Interviewer: The target is a Zn-dependent protease from Ahrensia: MAIEDTTKDWADRFAPDITTLEGIAHLAYAALPQEFRTLTANVPIHISEFPSEDITDDLGLESPFDILGLFEGEGASGKWTPGKKSSGNKLTLFRRAILDYWCENDETLHDIITHIIINELGMHYGLSEIQIADIENALD

The starting design is an 81-residue minibinder: NPLKDAKAALLNELFAMRANPDPDTLYEDIEFMKRLAEKLKKRFEKSGELDEEIEDRFKFLEEEYPEFFEEYEEAERKRRQ

Here is the predicted structure of the unmutated complex.
């Protein structure tokens, strides 16, 4: 009974899979201020295990663990011209890099993912570092 | 507890990899597992506890995939210099 309960604690603890991180990202985004959500409303958020080799090569990354999230829009190679929100934009979070960071730090996955979302979307929609920090400070 | 939850995630990833290894991603999978194990070991050492379960299960990876360890051992050697 006690041994089985202890074993079940380990066996029933799920590694955060892609579906779990998608749920966390959805909740984290929904908790952001309405003004921010309105600005970024048409950006789907996807979870992948790692960046593709094309992305790694284009960004000059030495390791797929170097990037936790990536915003992509038309002209992702830097040819992107800023404008109003478009259906071509997306944010991808990289599960294994996120878990790698998580194992080193005393932050929750929710807080880590919240930070990534605010910084990636805020930066690509023209928010300053101060505006991004204000959003992060207003969250609990 | 984030540390305990992270340990559980590492053990579950190891179990999944042992059960269904994917030869197309094996190198990345092993590197991922080794990085997580090293970070968790450091955090458990800081808390005053060495977690032998992580070490015992990680030895399986060393025995099963020895060819990957050359890169890891080279990085460890440089870090100690």
């Amino acid at each position: 009974m006690a041994i089985e309960d202890t074993t079940k604690d380990w066996a029933d603890r799920f590694a955060p899979d892609i579906t779990t991180l998608e749920g966390i990202a959805h909740l984290a985004y929904a908790a952001l201020p309405q003004e921010f959500r309105t600005l970024t409303a048409n950006v789907p958020i996807h979870i992948s295990e790692f960046p593709s080799e094309d992305i790694t090569d284009d960004l000059g990354l030495e390791s797929p663990f170097d990037i936790l999230g990536l915003f992509e829009g038309e002209g992702a190679s830097g040819k992107w011209t800023p404008g109003k929100k478009s259906s071509g934009n997306k944010l991808t979070l990289f599960r294994r890099a996120i878990l790698d960071y998580w194992c080193e730090n005393d932050e929750t996955l929710h807080d880590i993912i919240t930070h990534i979302i605010i910084n990636e979307l805020g930066m690509h929609y023209g928010l300053s570092e101060i505006q991004i920090a204000d959003i992060e400070n207003a969250l609990d | 507890n984030p540390l305990k939850d992270a340990k559980a995630a590492l053990l579950n990833e190891l179990f999944a990899m042992r059960a269904n290894p994917d030869p197309d991603t094996l190198y990345e999978d092993i590197e991922f597992m080794k990085r997580l194990a090293e970070k968790l070991k450091k955090r458990f050492e800081k808390s005053g506890e060495l977690d032998e379960e992580i070490e015992d299960r990680f030895k399986f990876l060393e025995e099963e995939y020895p060819e990957f360890f050359e890169e890891y051992e080279e990085a460890e050697r440089k870090r100690r210099q």

Where do they meet?

Designer: The binder's first helix lies against target W10, R13, A15 and W102. Its second runs from target F65 past R96, D100, C103 and E104 to D106, mixing nonpolar packing with salt bridges. All structures and binding effects here are predictions, so experiments might show something different.

Interviewer: The start is our parent sequence until a variant beats it. What do the binder substitutions K7->R and E28->W do?

Designer: Predicted affinity is about unchanged, so neither is kept. Neither lysine nor arginine at position 7 holds a steady contact. E28 only grazes target R96, whereas tryptophan rests against target F50, P64 and F65, yet that added packing brings the pair no net gain.

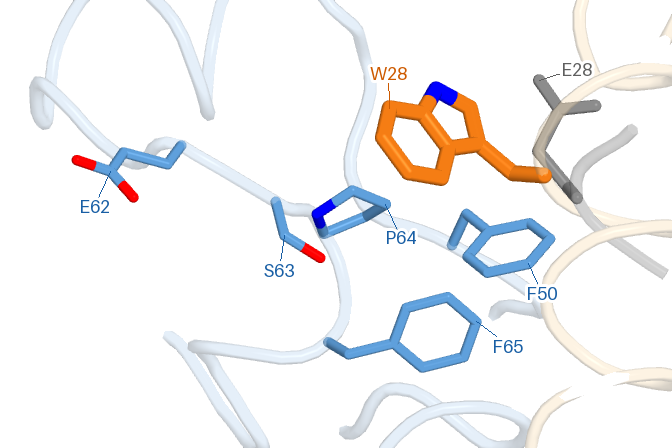
E28->W beside target F50, P64 and F65, with the old side chain gray, the new one orange and target residues blue. Only one of the repeated predictions is pictured each time, with dashes for its possible hydrogen bonds; the discussion ignores those that don't recur across predictions.

Interviewer: What about D29->F with L36->T?

Designer: Predicted affinity falls sharply, and the binder has no reliable placement. In the parent sequence, D29 forms a salt bridge with target R96, and L36 lies against target D100 and C103. Losing the charge or shrinking the nonpolar contact could each be responsible.

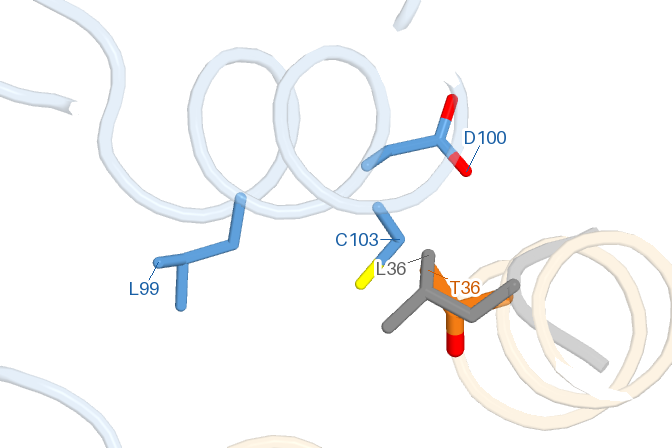
L36->T near target L99, D100 and C103.

Interviewer: And E13->P with K39->F?

Designer: That scores far below the parent sequence, with no dependable pose. The substitutions remove the charges pairing binder E13 with target R95 and binder K39 with target D100 and E104. Proline may also disrupt the first helix.

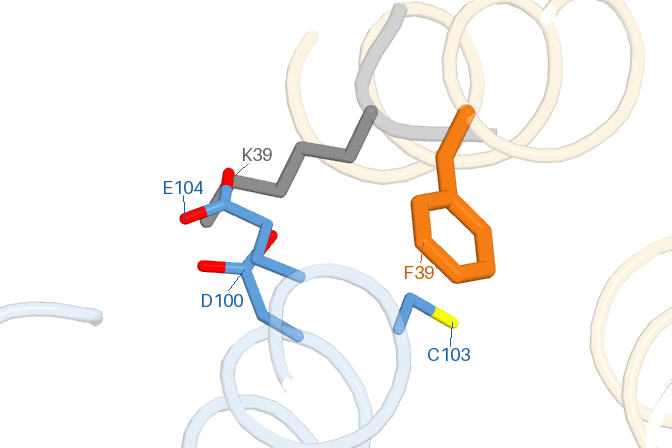
K39->F beside target D100, C103 and E104.

Interviewer: How do D5->E and L40->F fare?

Designer: Predicted affinity decreases greatly, and the docking becomes uncertain. Binder D5 pairs with target R13 and touches W102, while binder L40 meets target C103. Both replacements are larger but chemically similar, so tight space at either position is a possible cause.

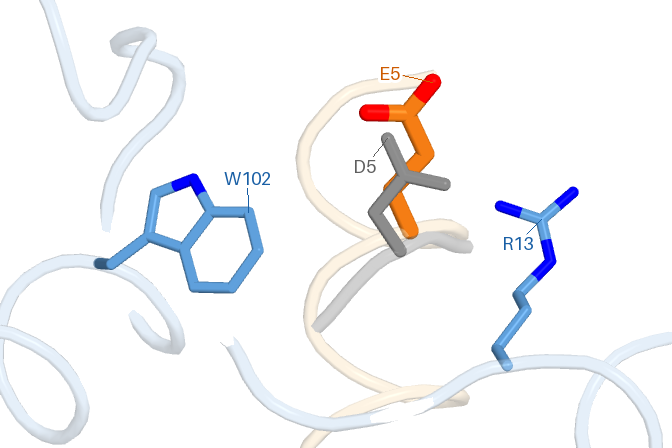
D5->E with target R13 and W102.

Interviewer: What happens with A9->T and L36->F?

Designer: Predicted affinity falls. The binder shifts, and position 9 trades target A15 and W102 for W10 and R13. Phenylalanine keeps leucine's contacts with target D100 and C103, but binder F32 loses target L99. Added bulk at either position may push the binder into a poorer fit.

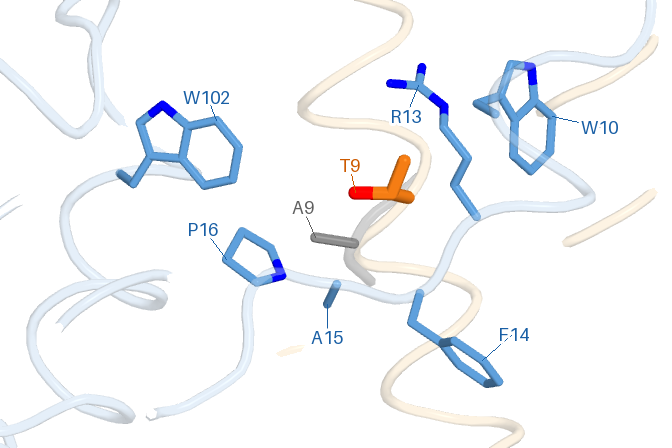
A9->T among target W10, R13, A15 and W102.

Interviewer: And A9->S with E28->W?

Designer: Predicted affinity rises, making this the parent sequence. In a shifted pose, S9 leaves alanine's partners, target A15 and W102, to lie against R13 and hydrogen-bond to the F14 backbone. Binder W28 again covers target F50, P64 and F65, a nonpolar patch suited to its ring, and binder K7 now reaches the backbone of target W102 and N105. Neither substitution appears alone, so the credit stays with the pair.

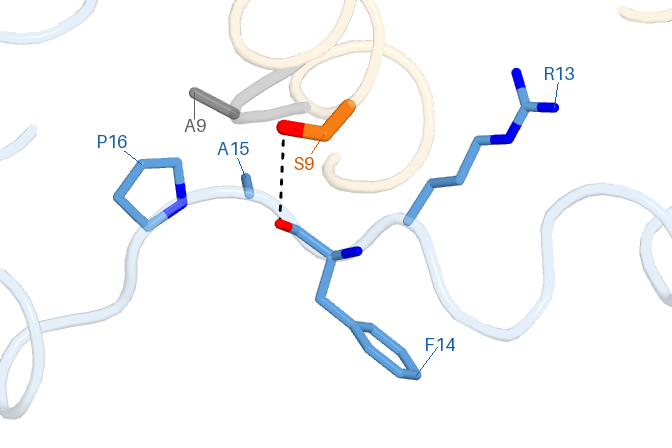
A9->S near target R13, F14 and A15, with the old binder laid onto the new pose.

Interviewer: From there, what about W28->R and E64->Q?

Designer: The variant scores far below the parent sequence and cannot be placed with confidence. Binder E64 has no steady target contact, so the likelier cause is putting a charge where W28 covers the target's nonpolar patch.

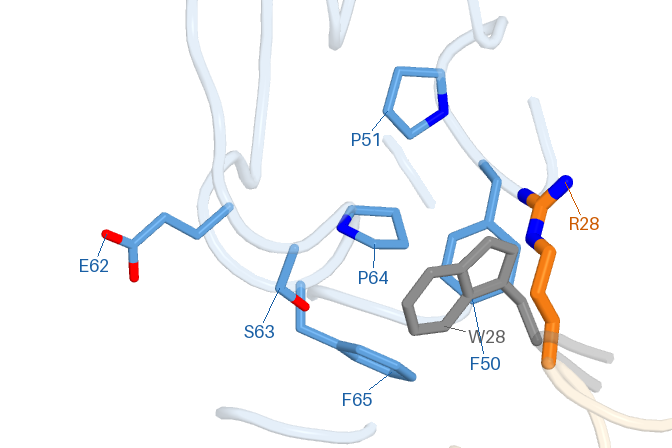
W28->R beside target F50, P64 and F65.

Interviewer: What do D29->S and F32->R do?

Designer: Predicted affinity falls steeply, leaving no trustworthy pose. Binder D29 pairs with target R96, and binder F32 rests on target F65, R96 and L99. Removing the acid while replacing the ring with a positive charge plausibly turns attraction to R96 into repulsion.

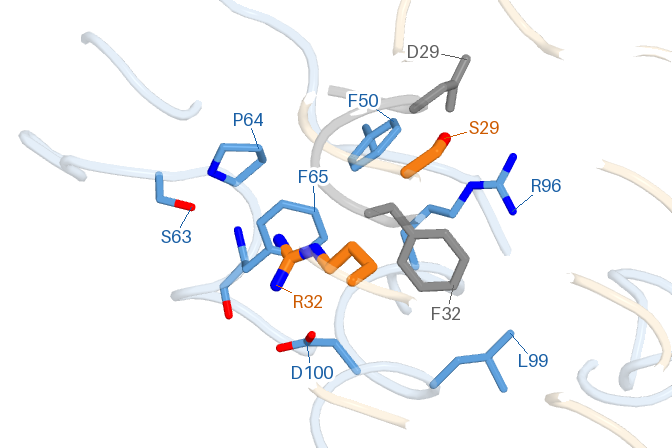
F32->R and D29->S near target F65, R96 and L99, with the variant laid onto the earlier pose.

Interviewer: And K7->R with F32->Y?

Designer: Predicted affinity increases, and both carry forward. As the pose shifts, R7 keeps lysine's hydrogen bonds to the backbone of target W102 and N105 and adds D106 and E107. Arginine's broad end offers several hydrogen-bond donors, which suits exposed carbonyls. Y32 retains target F65 and R96 but loses L99, and binder S9 loses its bond to target F14. R7 makes no steady contact in the first variant, so its role seems to depend on the pose.

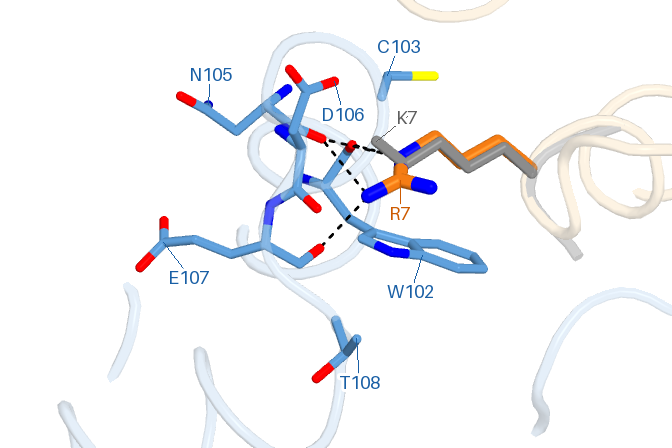
K7->R with target W102, N105, D106 and E107.

Interviewer: How about L3->E and L10->K?

Designer: There is a large decrease in predicted affinity, and the binding arrangement is unresolved. Binder L3 only brushes target R13, but L10 nestles against target L99 and W102. Burying lysine's charge there is probably the greater cost.

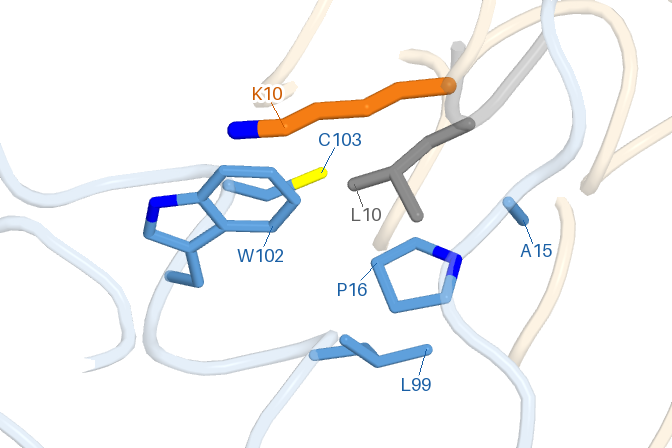
L10->K near target A15, L99 and W102, with the variant laid onto the earlier pose.

Interviewer: What comes of E13->K with R35->M?

Designer: It scores far below the parent sequence, without a credible pose. Binder E13 forms a salt bridge with target R95, and binder R35 forms one with target D100 while touching F65. Reversing one charge and deleting the other would forfeit both bridges.

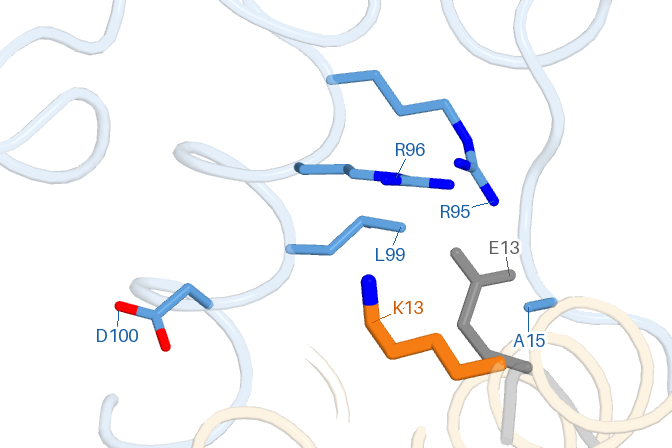
E13->K near target A15, R95 and R96, with the variant laid onto the earlier pose.

Interviewer: And R35->Y with E53->W?

Designer: Again predicted affinity falls sharply, and placement is uncertain. Tyrosine, like methionine, cannot replace arginine's salt bridge to target D100. However, binder E53 touches target W10, and a bulky ring there could also interfere.

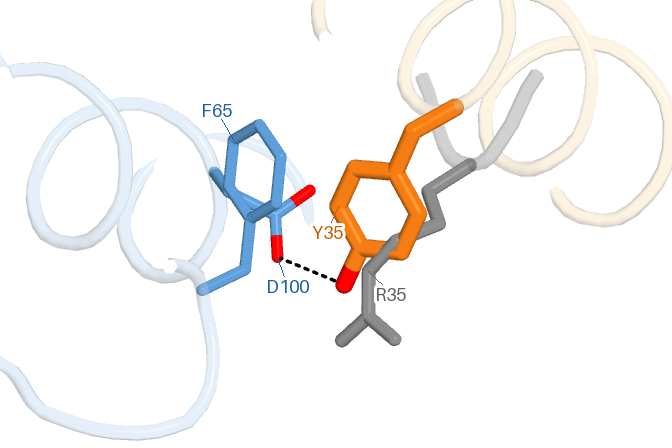
R35->Y beside target F65 and D100.

Interviewer: What about E53->P and I54->E in the third helix?

Designer: Predicted affinity decreases. Both original residues lean on target W10, whereas P53 has no steady contact and E54 only skims target K8 and W10. Lost packing on that ring may explain it, perhaps along with helix strain from proline.

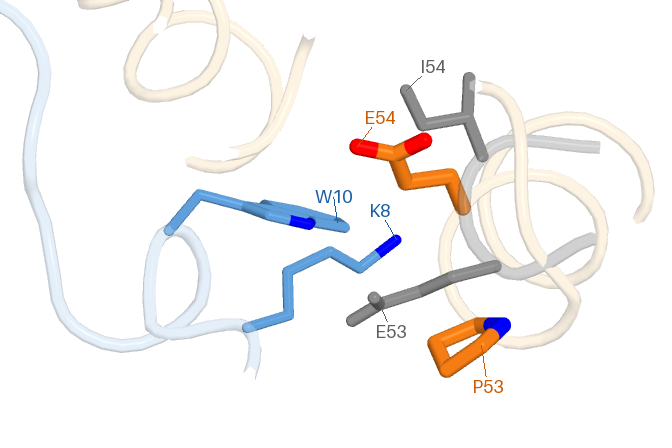
E53->P and I54->E near target K8 and W10.

Interviewer: How do A6->P and L36->I fare?

Designer: This variant scores above the parent sequence and replaces it. P6 touches target W102 as alanine does, and sits at the start of the first helix, where proline is usually tolerated. I36 keeps leucine's contact with target C103 and adds D100. Binder S9 gains a backbone hydrogen bond with target A15, and binder F15 meets target W10, though binder R7 lets go of target D106. Either substitution might be refining the fit.

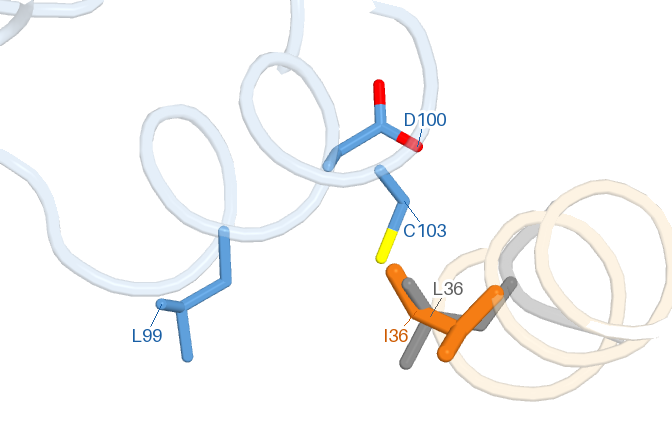
L36->I beside target L99, D100 and C103.

Interviewer: And A8->P with L50->M?

Designer: Predicted affinity falls a long way. P8 presses against target W10 and R13, which alanine hardly reaches, while position 50 has no steady contact either way. Binder L3 and D5 lose their backbone hydrogen bonds to target R13. Proline deeper in the helix may distort it and the preceding loop.

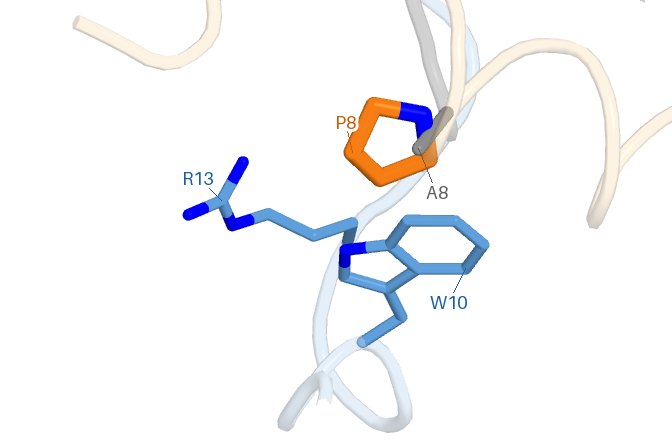
A8->P with target W10 and R13.

Interviewer: What do N20->S and I54->L do?

Designer: Predicted affinity holds roughly level, and the parent sequence stays. Binder position 20 lacks a steady contact before and after, and L54 lies on target W10 just as isoleucine does, suggesting that either nonpolar side chain serves.

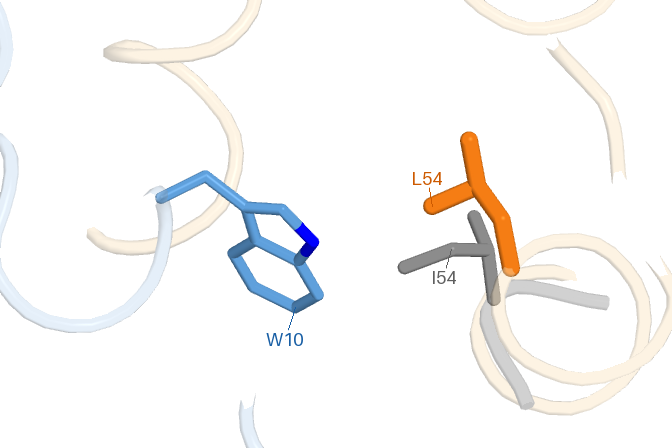
I54->L beside target W10.

Interviewer: Which design is best overall?

Designer: The one carrying A6->P, K7->R, A9->S, E28->W, F32->Y and L36->I. It scores far above the start, with a confidently predicted interface. Its sequence is: NPLKDPRASLLNELFAMRANPDPDTLYWDIEYMKRIAEKLKKRFEKSGELDEEIEDRFKFLEEEYPEFFEEYEEAERKRRQ

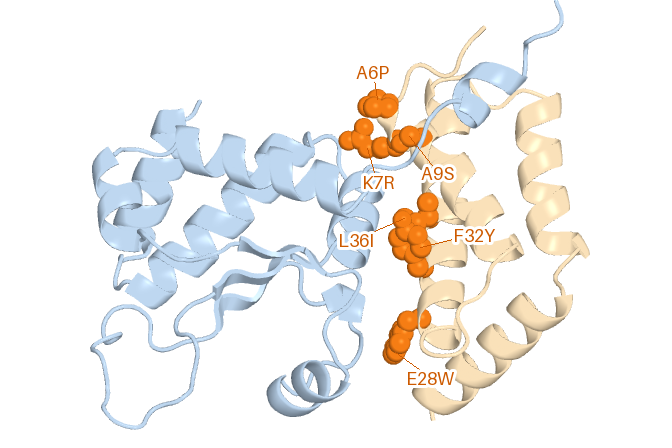
The whole final complex, with the target pale blue, the binder pale orange and side chains that differ from the start as orange spheres.

Interviewer: So what does this target want from a binder?

Designer: The substitutions come in pairs, so individual preferences are inferences. On the binder's first helix, the predictions favor proline at 6, arginine at 7 for the target backbone around W102 to E107, and a small residue such as serine at 9. They also favor a nonpolar residue at 10 against target L99 and W102, and an acid at 13 for target R95.

On the second helix, they favor aromatic rings at 28 and 32 around target F65, an acid at 29 for target R96, and positive charges at 35 and 39 for target D100 and E104. Medium aliphatic side chains suit 36 and 40 beside target C103, as well as 54 on the third helix against target W10.

The changes to avoid, by these predictions, are removing those paired charges, putting charges at 10, 28, 32 or 54, crowding target C103 with aromatic rings, and placing proline deeper in the first helix.